Nanobody design against the Rho-binding antiterminator

Target, the Rho-binding antiterminator from Gammaproteobacteria: MSNILRCDLHDYLEIACLYQYQTTLVLSSGEQYSGVPKTTITKNRDGVKYEVLVVDCEGGQVKEIELLRLKSMHVETPHAKFTDVSFI

Starting nanobody, numbered sequentially along the chain: QVQLQESGGGSVQAGGSLKLSCAASGRTFSINSMGWFRQAPGQDREFVATILRAGIEFYADSVKGRFTISRDNAKNTGYLQMNSLKPEDTAVYYCAAALRFALGNLPEYAYWGQGTQVTVSS

Modelled complex:
């Protein structure tokens, strides 16, 4: 059941990674990151699996963002399959 | 676990239109991608179009602009509207379903219908 609720979220991220979209990501904390999503990675913390989005950010830094912390994604790339996604 | 049944195939002259339907039954809440593939005699089965649960559509270049894929999640039914048909569109059309994100790669689709014949005469 929980995997089904995240299915659309993961699909949008997979498309953004596949087409190398330029994005602005907003976290639930209010933090913002501009960059290109590259892939998702499953990690383990204290026996609990979680997923992160790997993003090549402006300035050359690579950032790992937990999927559960994402609030929204805005796609800057023209002619993209979608432009705005809400994760909450 | 998921069963797929196509309908709507038939014969039409070039330039004509057909609308295919794919009725899904069983564990339909698990379906993410619903796709259409086709196979002409002597050819490999090839990707036509797919649509995600969220409604995002993907098309093979050969059909882009002429075919429109859609789905009605409440009815567990997918559709392929085929316009401006050409003789080279003649094939058996297969509905397929994947439980996870899938685009044009046949092995990603776990469930398949029996196929429906589409014949386009010049």

All structures and binding outcomes here came from computational prediction, and none was measured.

Trial 1. Asn32→Lys, in CDR1 of the starting nanobody, was predicted to diminish binding. Neither sequence settled into a reliable position on the target, so no contact could explain the difference. The starting design remained the template.

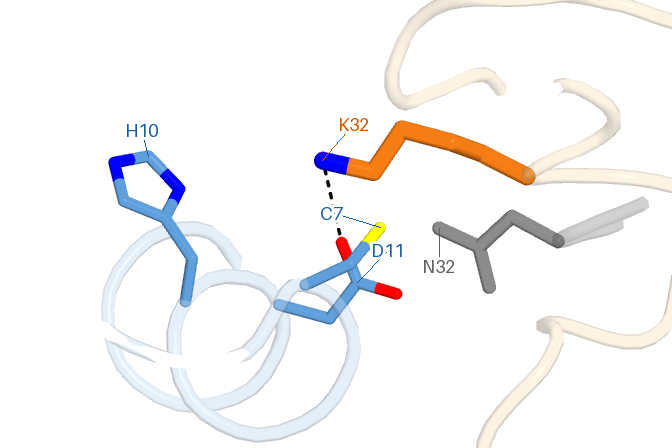
Asn32→Lys near target Cys7, His10 and Asp11, with the old side chain in gray, the new one in orange and target residues in blue. In every panel, a dashed line is a polar contact in that particular model; the text follows the consensus of the predictions, so the two can differ.

Trial 2. Phe58→Glu, in CDR2, was computed to be unfavorable. Exchanging the aromatic ring for a carboxylate left the binding mode as uncertain as before, and the mutation was set aside.

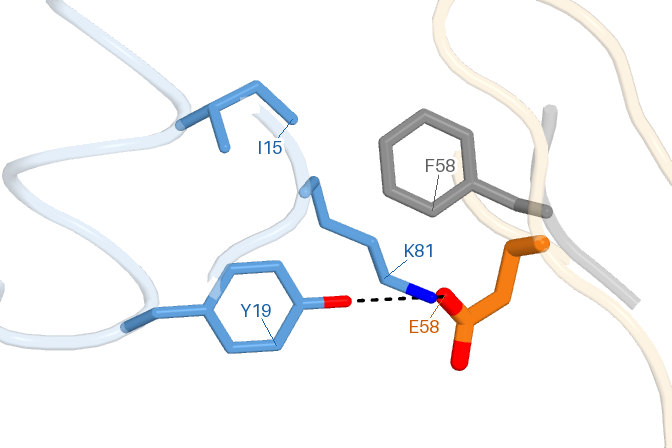
Phe58→Glu with target Ile15, Tyr19 and Lys81.

Trial 3. Leu52→Phe and Phe58→Glu, both in CDR2, were together predicted to improve binding. A well-defined complex emerged. Phe52 lay against Ile15, Leu18 and Tyr19 on a helical surface of the target, while Glu58 hydrogen-bonded to target Tyr19 and formed a salt bridge with Lys81 in a target loop. Since Glu58 alone had not helped, the larger ring at 52 probably supplied a hydrophobic anchor that let those polar contacts form. The double mutant became the template.

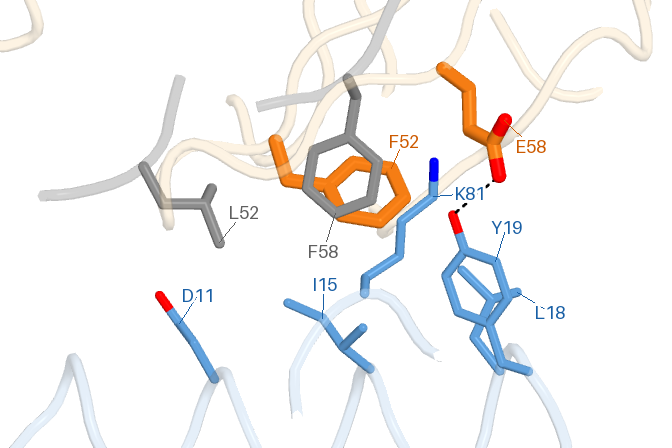
Leu52→Phe and Phe58→Glu with target Asp11, Ile15, Leu18, Tyr19 and Lys81.

Trial 4. Phe52→Val with Phe101→Trp, in CDR3, was predicted to impair binding severely. In the template, Phe52 covered target Ile15, Leu18 and Tyr19, and Phe101 rested against Asp11, Glu14 and Ile15. The variant could not be placed with confidence. Valine may have left a gap, or tryptophan may have crowded the helix, but the two effects could not be separated.

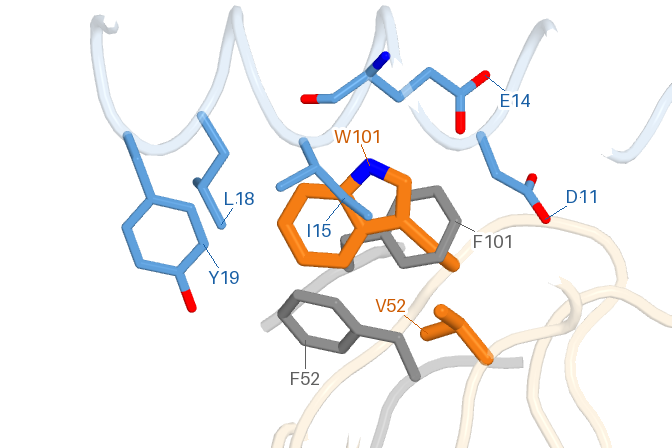
Phe52→Val and Phe101→Trp with target Asp11, Glu14, Ile15, Leu18 and Tyr19.

Trial 5. Ile56→Thr, in CDR2, was computed to be highly unfavorable. Ile56 had nestled among target Tyr12, Ile15, Lys81 and Phe82, spanning helix and loop, and with threonine the complex was no longer well defined. Threonine keeps the branched shape but is smaller and carries a hydroxyl, which suggested that this site needed nonpolar bulk.

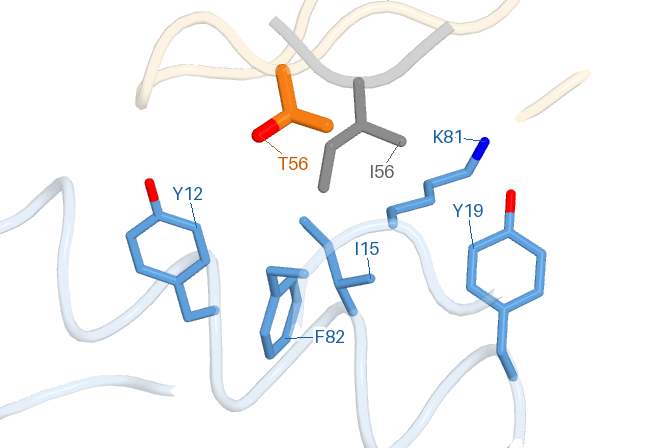
Ile56→Thr with target Tyr12, Ile15, Tyr19, Lys81 and Phe82.

Trial 6. With Arg53→Thr, in CDR2, the nanobody was expected to be a weaker binder. Arg53 had leaned against target Asp11 and formed a salt bridge with it. Thr53 instead touched target Asp8 and made a backbone hydrogen bond to Asp11. The binder's Asn32 and Ala54 gained hydrogen bonds to Asp11, and Ala54 reached Asp8, but Phe52 lost target Leu18 and Ile56 lost Lys81. The new contacts apparently did not repay the missing charge pair and packing.

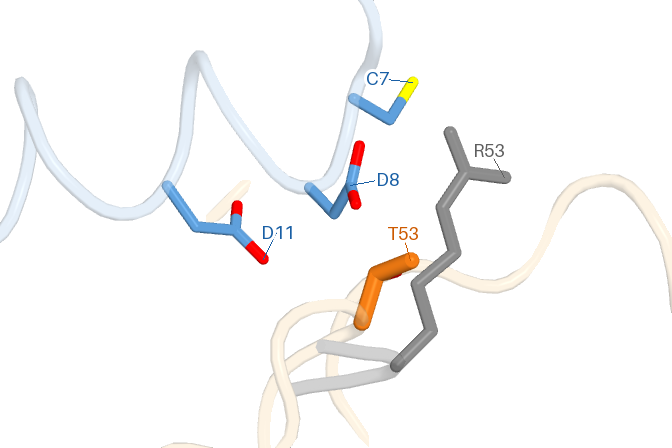
Arg53→Thr with target Cys7, Asp8 and Asp11, the old binder laid onto the new pose.

Trial 7. Ala54→Ile, in CDR2, was predicted to boost binding. The alanine methyl had only grazed target Asp11, Tyr12 and Ile15, whereas isoleucine sat firmly against them. It likely filled spare room and buried more of the helix's nonpolar surface. Ile54 was carried into the template.

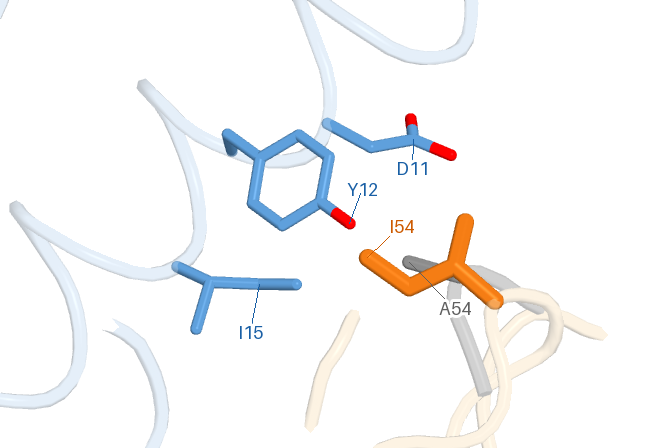
Ala54→Ile with target Asp11, Tyr12 and Ile15.

Trial 8. Ile56→Asp was predicted to be very damaging. Ile56 had contacted target Ile15 and Lys81 in this template, and the aspartate variant had no dependable binding mode. A nearby lysine might seem to invite an acid, but burying a carboxylate is costly. As with threonine, the loss of hydrophobic surface was the probable cause.

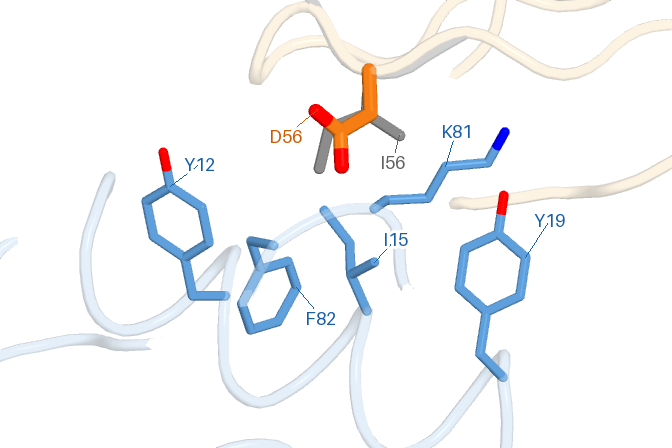
Ile56→Asp with target Tyr12, Ile15, Tyr19, Lys81 and Phe82, the variant laid onto the earlier design's pose.

Trial 9. Phe52→Ala with Arg53→Gln was predicted to diminish binding sharply. The pair removed both the ring that covered target Ile15 and Leu18 and the positive charge that met Asp11, and no credible complex remained. Either loss could have contributed.

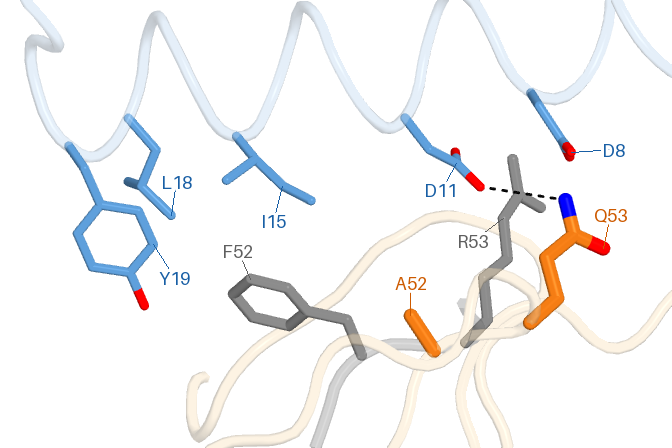
Phe52→Ala and Arg53→Gln with target Asp8, Asp11, Ile15, Leu18 and Tyr19.

Trial 10. Combining Phe52→Tyr and Glu58→Leu gave what was expected to be a far weaker binder. Its placement on the target was uncertain. Leucine could not reproduce the bonds from Glu58 to target Tyr19 and Lys81, and tyrosine added a hydroxyl to a ring that had faced the nonpolar Ile15 and Leu18. Whether tyrosine alone would be tolerated stayed open.

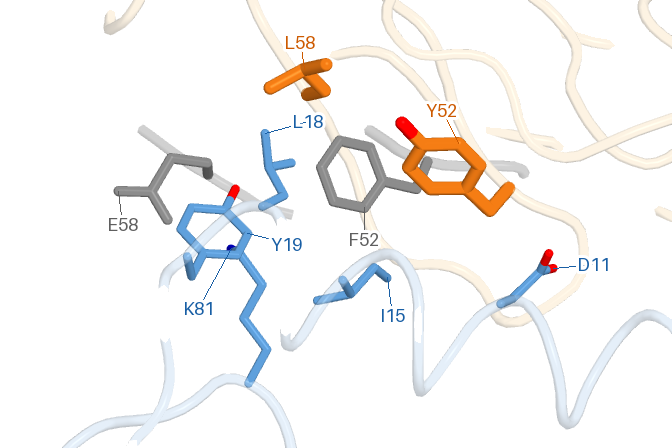
Phe52→Tyr and Glu58→Leu with target Asp11, Ile15, Leu18, Tyr19 and Lys81.

Trial 11. Phe29→Ser, in CDR1, was predicted to be tolerated, with essentially no change in binding. Neither side chain engaged the target consistently, which probably explained why so large a change in size mattered so little. The template kept Phe29.

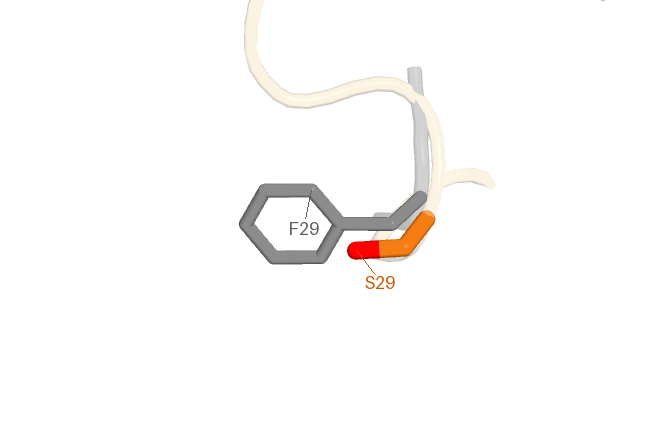
Phe29→Ser, with no target residue close enough to be drawn.

Trial 12. Asn32→Lys, now made on the template carrying Phe52, Ile54 and Glu58, was predicted to boost binding greatly. Asn32 had made no lasting contact, but the longer, positively charged lysine formed a salt bridge with target Glu14. The same mutation had been computed to be unfavorable in trial 1, so its value seemed to depend on CDR2 first holding the nanobody in place. Lys32 joined the template.

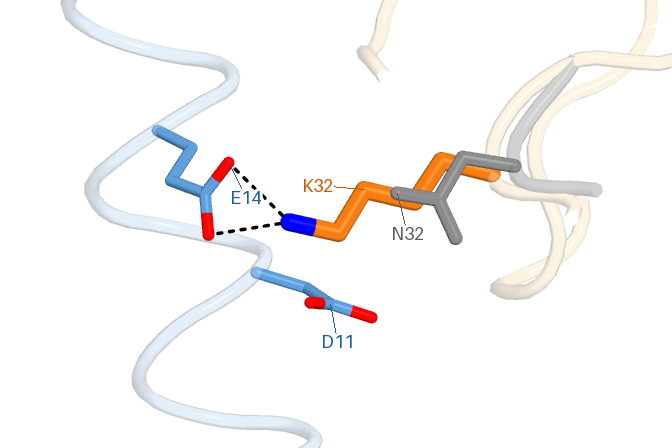
Asn32→Lys with target Asp11 and Glu14.

Trial 13. Glu58→Phe, a return to the starting residue, was computed to be strongly unfavorable. The ring lay against target Tyr19 and Lys81 but gave up the hydrogen bond and salt bridge. The binder's Phe52 also gained contact with Tyr19, while both it and Leu103 lost target Leu18. This single mutation isolated the contribution of Glu58 and suggested that its partners were better matched by a carboxylate than by nonpolar contact.

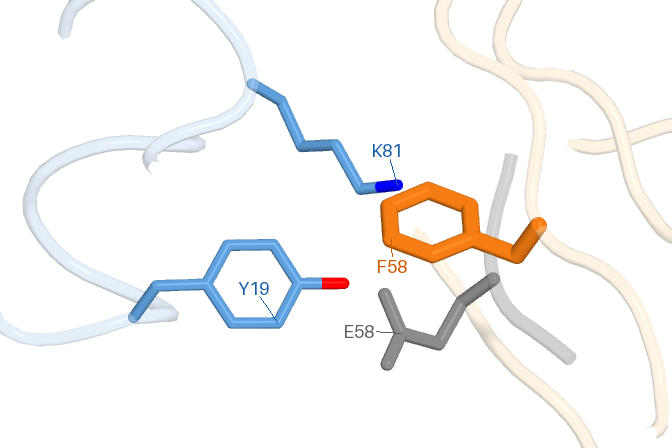
Glu58→Phe with target Tyr19 and Lys81.

Trial 14. Leu106→Ala, in CDR3, was predicted to leave binding about unchanged. Position 106 had no persistent contact with the target before or after, so shortening it apparently removed nothing from the interface. Leu106 was retained.

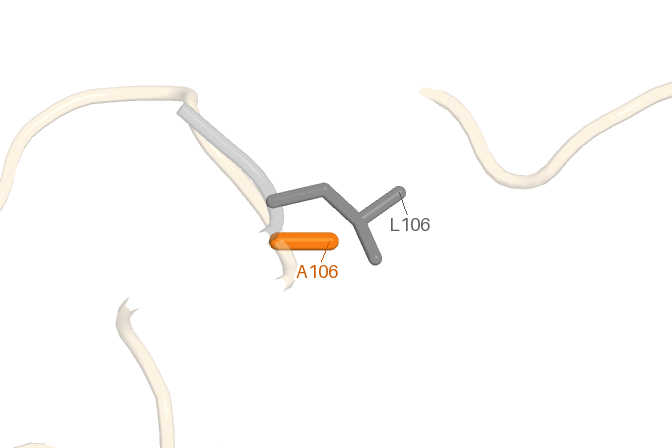
Leu106→Ala, with no target residue close enough to be drawn.

Trial 15. Phe101→Val was predicted to impair binding heavily. Valine still touched target Glu14 and Ile15 and added a backbone hydrogen bond to Glu14, but no longer reached Asp11. The binder's Lys32 gained contact and a salt bridge with Asp11, while Ile56 lost target Ile15 and Phe82. The broad ring probably both covered the helix and kept the neighboring CDR2 seated, and extra polar bonds did not compensate.

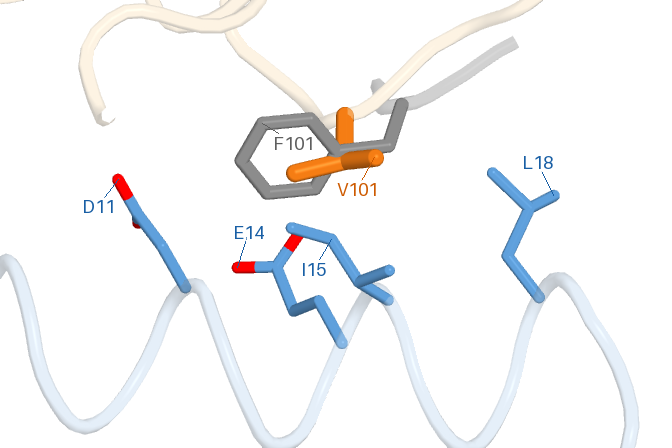
Phe101→Val with target Asp11, Glu14, Ile15 and Leu18.

Trial 16. Phe52→Ile with Phe101→Ile was predicted to be severely damaging. Ile52 kept target Ile15 but lost Leu18, whereas Ile101 kept Asp11, Glu14 and Ile15 and added Leu18. The binder's Lys32 also gained a salt bridge to Asp11, and Ile54 reached Asp8. These contacts did not explain so large a predicted loss. Flat rings may fit this surface better than branched chains, although neither mutation could be blamed individually.

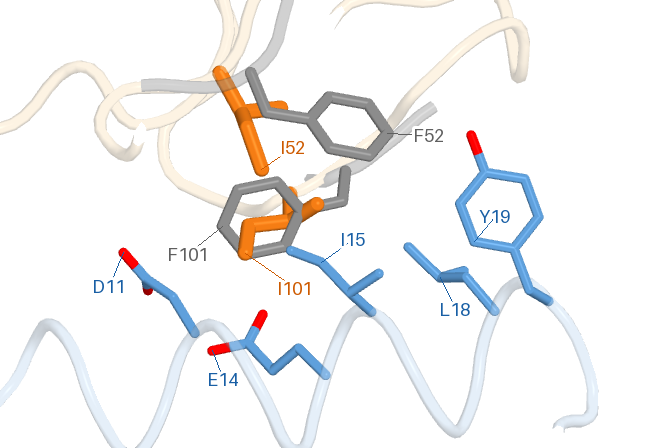
Phe52→Ile and Phe101→Ile with target Asp11, Glu14, Ile15, Leu18 and Tyr19.

Trial 17. Ile54→Lys was computed to be unfavorable. Lysine kept contact with target Asp11 and Tyr12 and hydrogen-bonded to the backbone of Asp8, but it lost Ile15, and the binder's Ile56 lost target Phe82. As the comparison with alanine had suggested, covering Ile15 seemed to matter here, even with acidic residues close by. The template was unchanged.

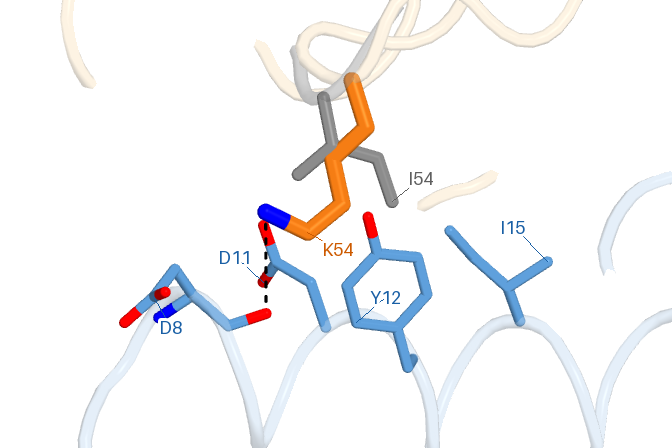
Ile54→Lys with target Asp8, Asp11, Tyr12 and Ile15.

The best design was the template from trial 12, carrying Asn32→Lys, Leu52→Phe, Ala54→Ile and Phe58→Glu. It had a confidently modelled interface and was expected to be a far stronger binder than the starting nanobody.

Final nanobody: QVQLQESGGGSVQAGGSLKLSCAASGRTFSIKSMGWFRQAPGQDREFVATIFRIGIEEYADSVKGRFTISRDNAKNTGYLQMNSLKPEDTAVYYCAAALRFALGNLPEYAYWGQGTQVTVSS

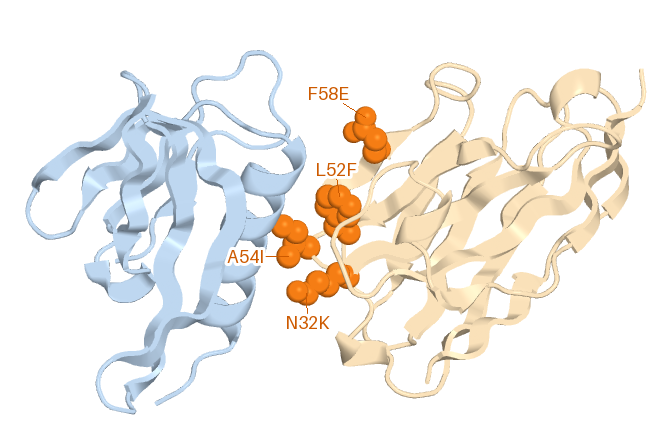
The whole final complex, with the target in pale blue, the binder in pale orange and the side chains that differ from the start as orange spheres.

Against this target, the predictions favored a hydrophobic cluster centered on its Ile15. The binder's Phe52 covered Ile15 and Leu18, Phe101 lay along Asp11, Glu14 and Ile15, Ile54 filled the space by Asp11, Tyr12 and Ile15, and Ile56 linked Ile15 to Lys81 and Phe82. Phenylalanine was preferred at 52 and 101, though every replacement of Phe52 came with a second mutation, and isoleucine was preferred at 54 and 56. Around this core, the predictions favored complementary charges: binder Lys32 for target Glu14, Arg53 for Asp11, and Glu58 for Lys81 and the Tyr19 hydroxyl. Binder Leu103 against target Leu18 and Tyr19, and a backbone hydrogen bond from binder Glu57 to Lys81, completed the interface, but neither position was varied.

The predictions argued against shrinking the core side chains, placing polar or charged groups at 54 or 56, and giving up the charges at 53 or 58, even when new contacts formed in exchange. The mutations at 29 and 106, outside the interface, made little difference. Lys32 and Glu58 were predicted to be advantageous only in designs that already had the hydrophobic core in place.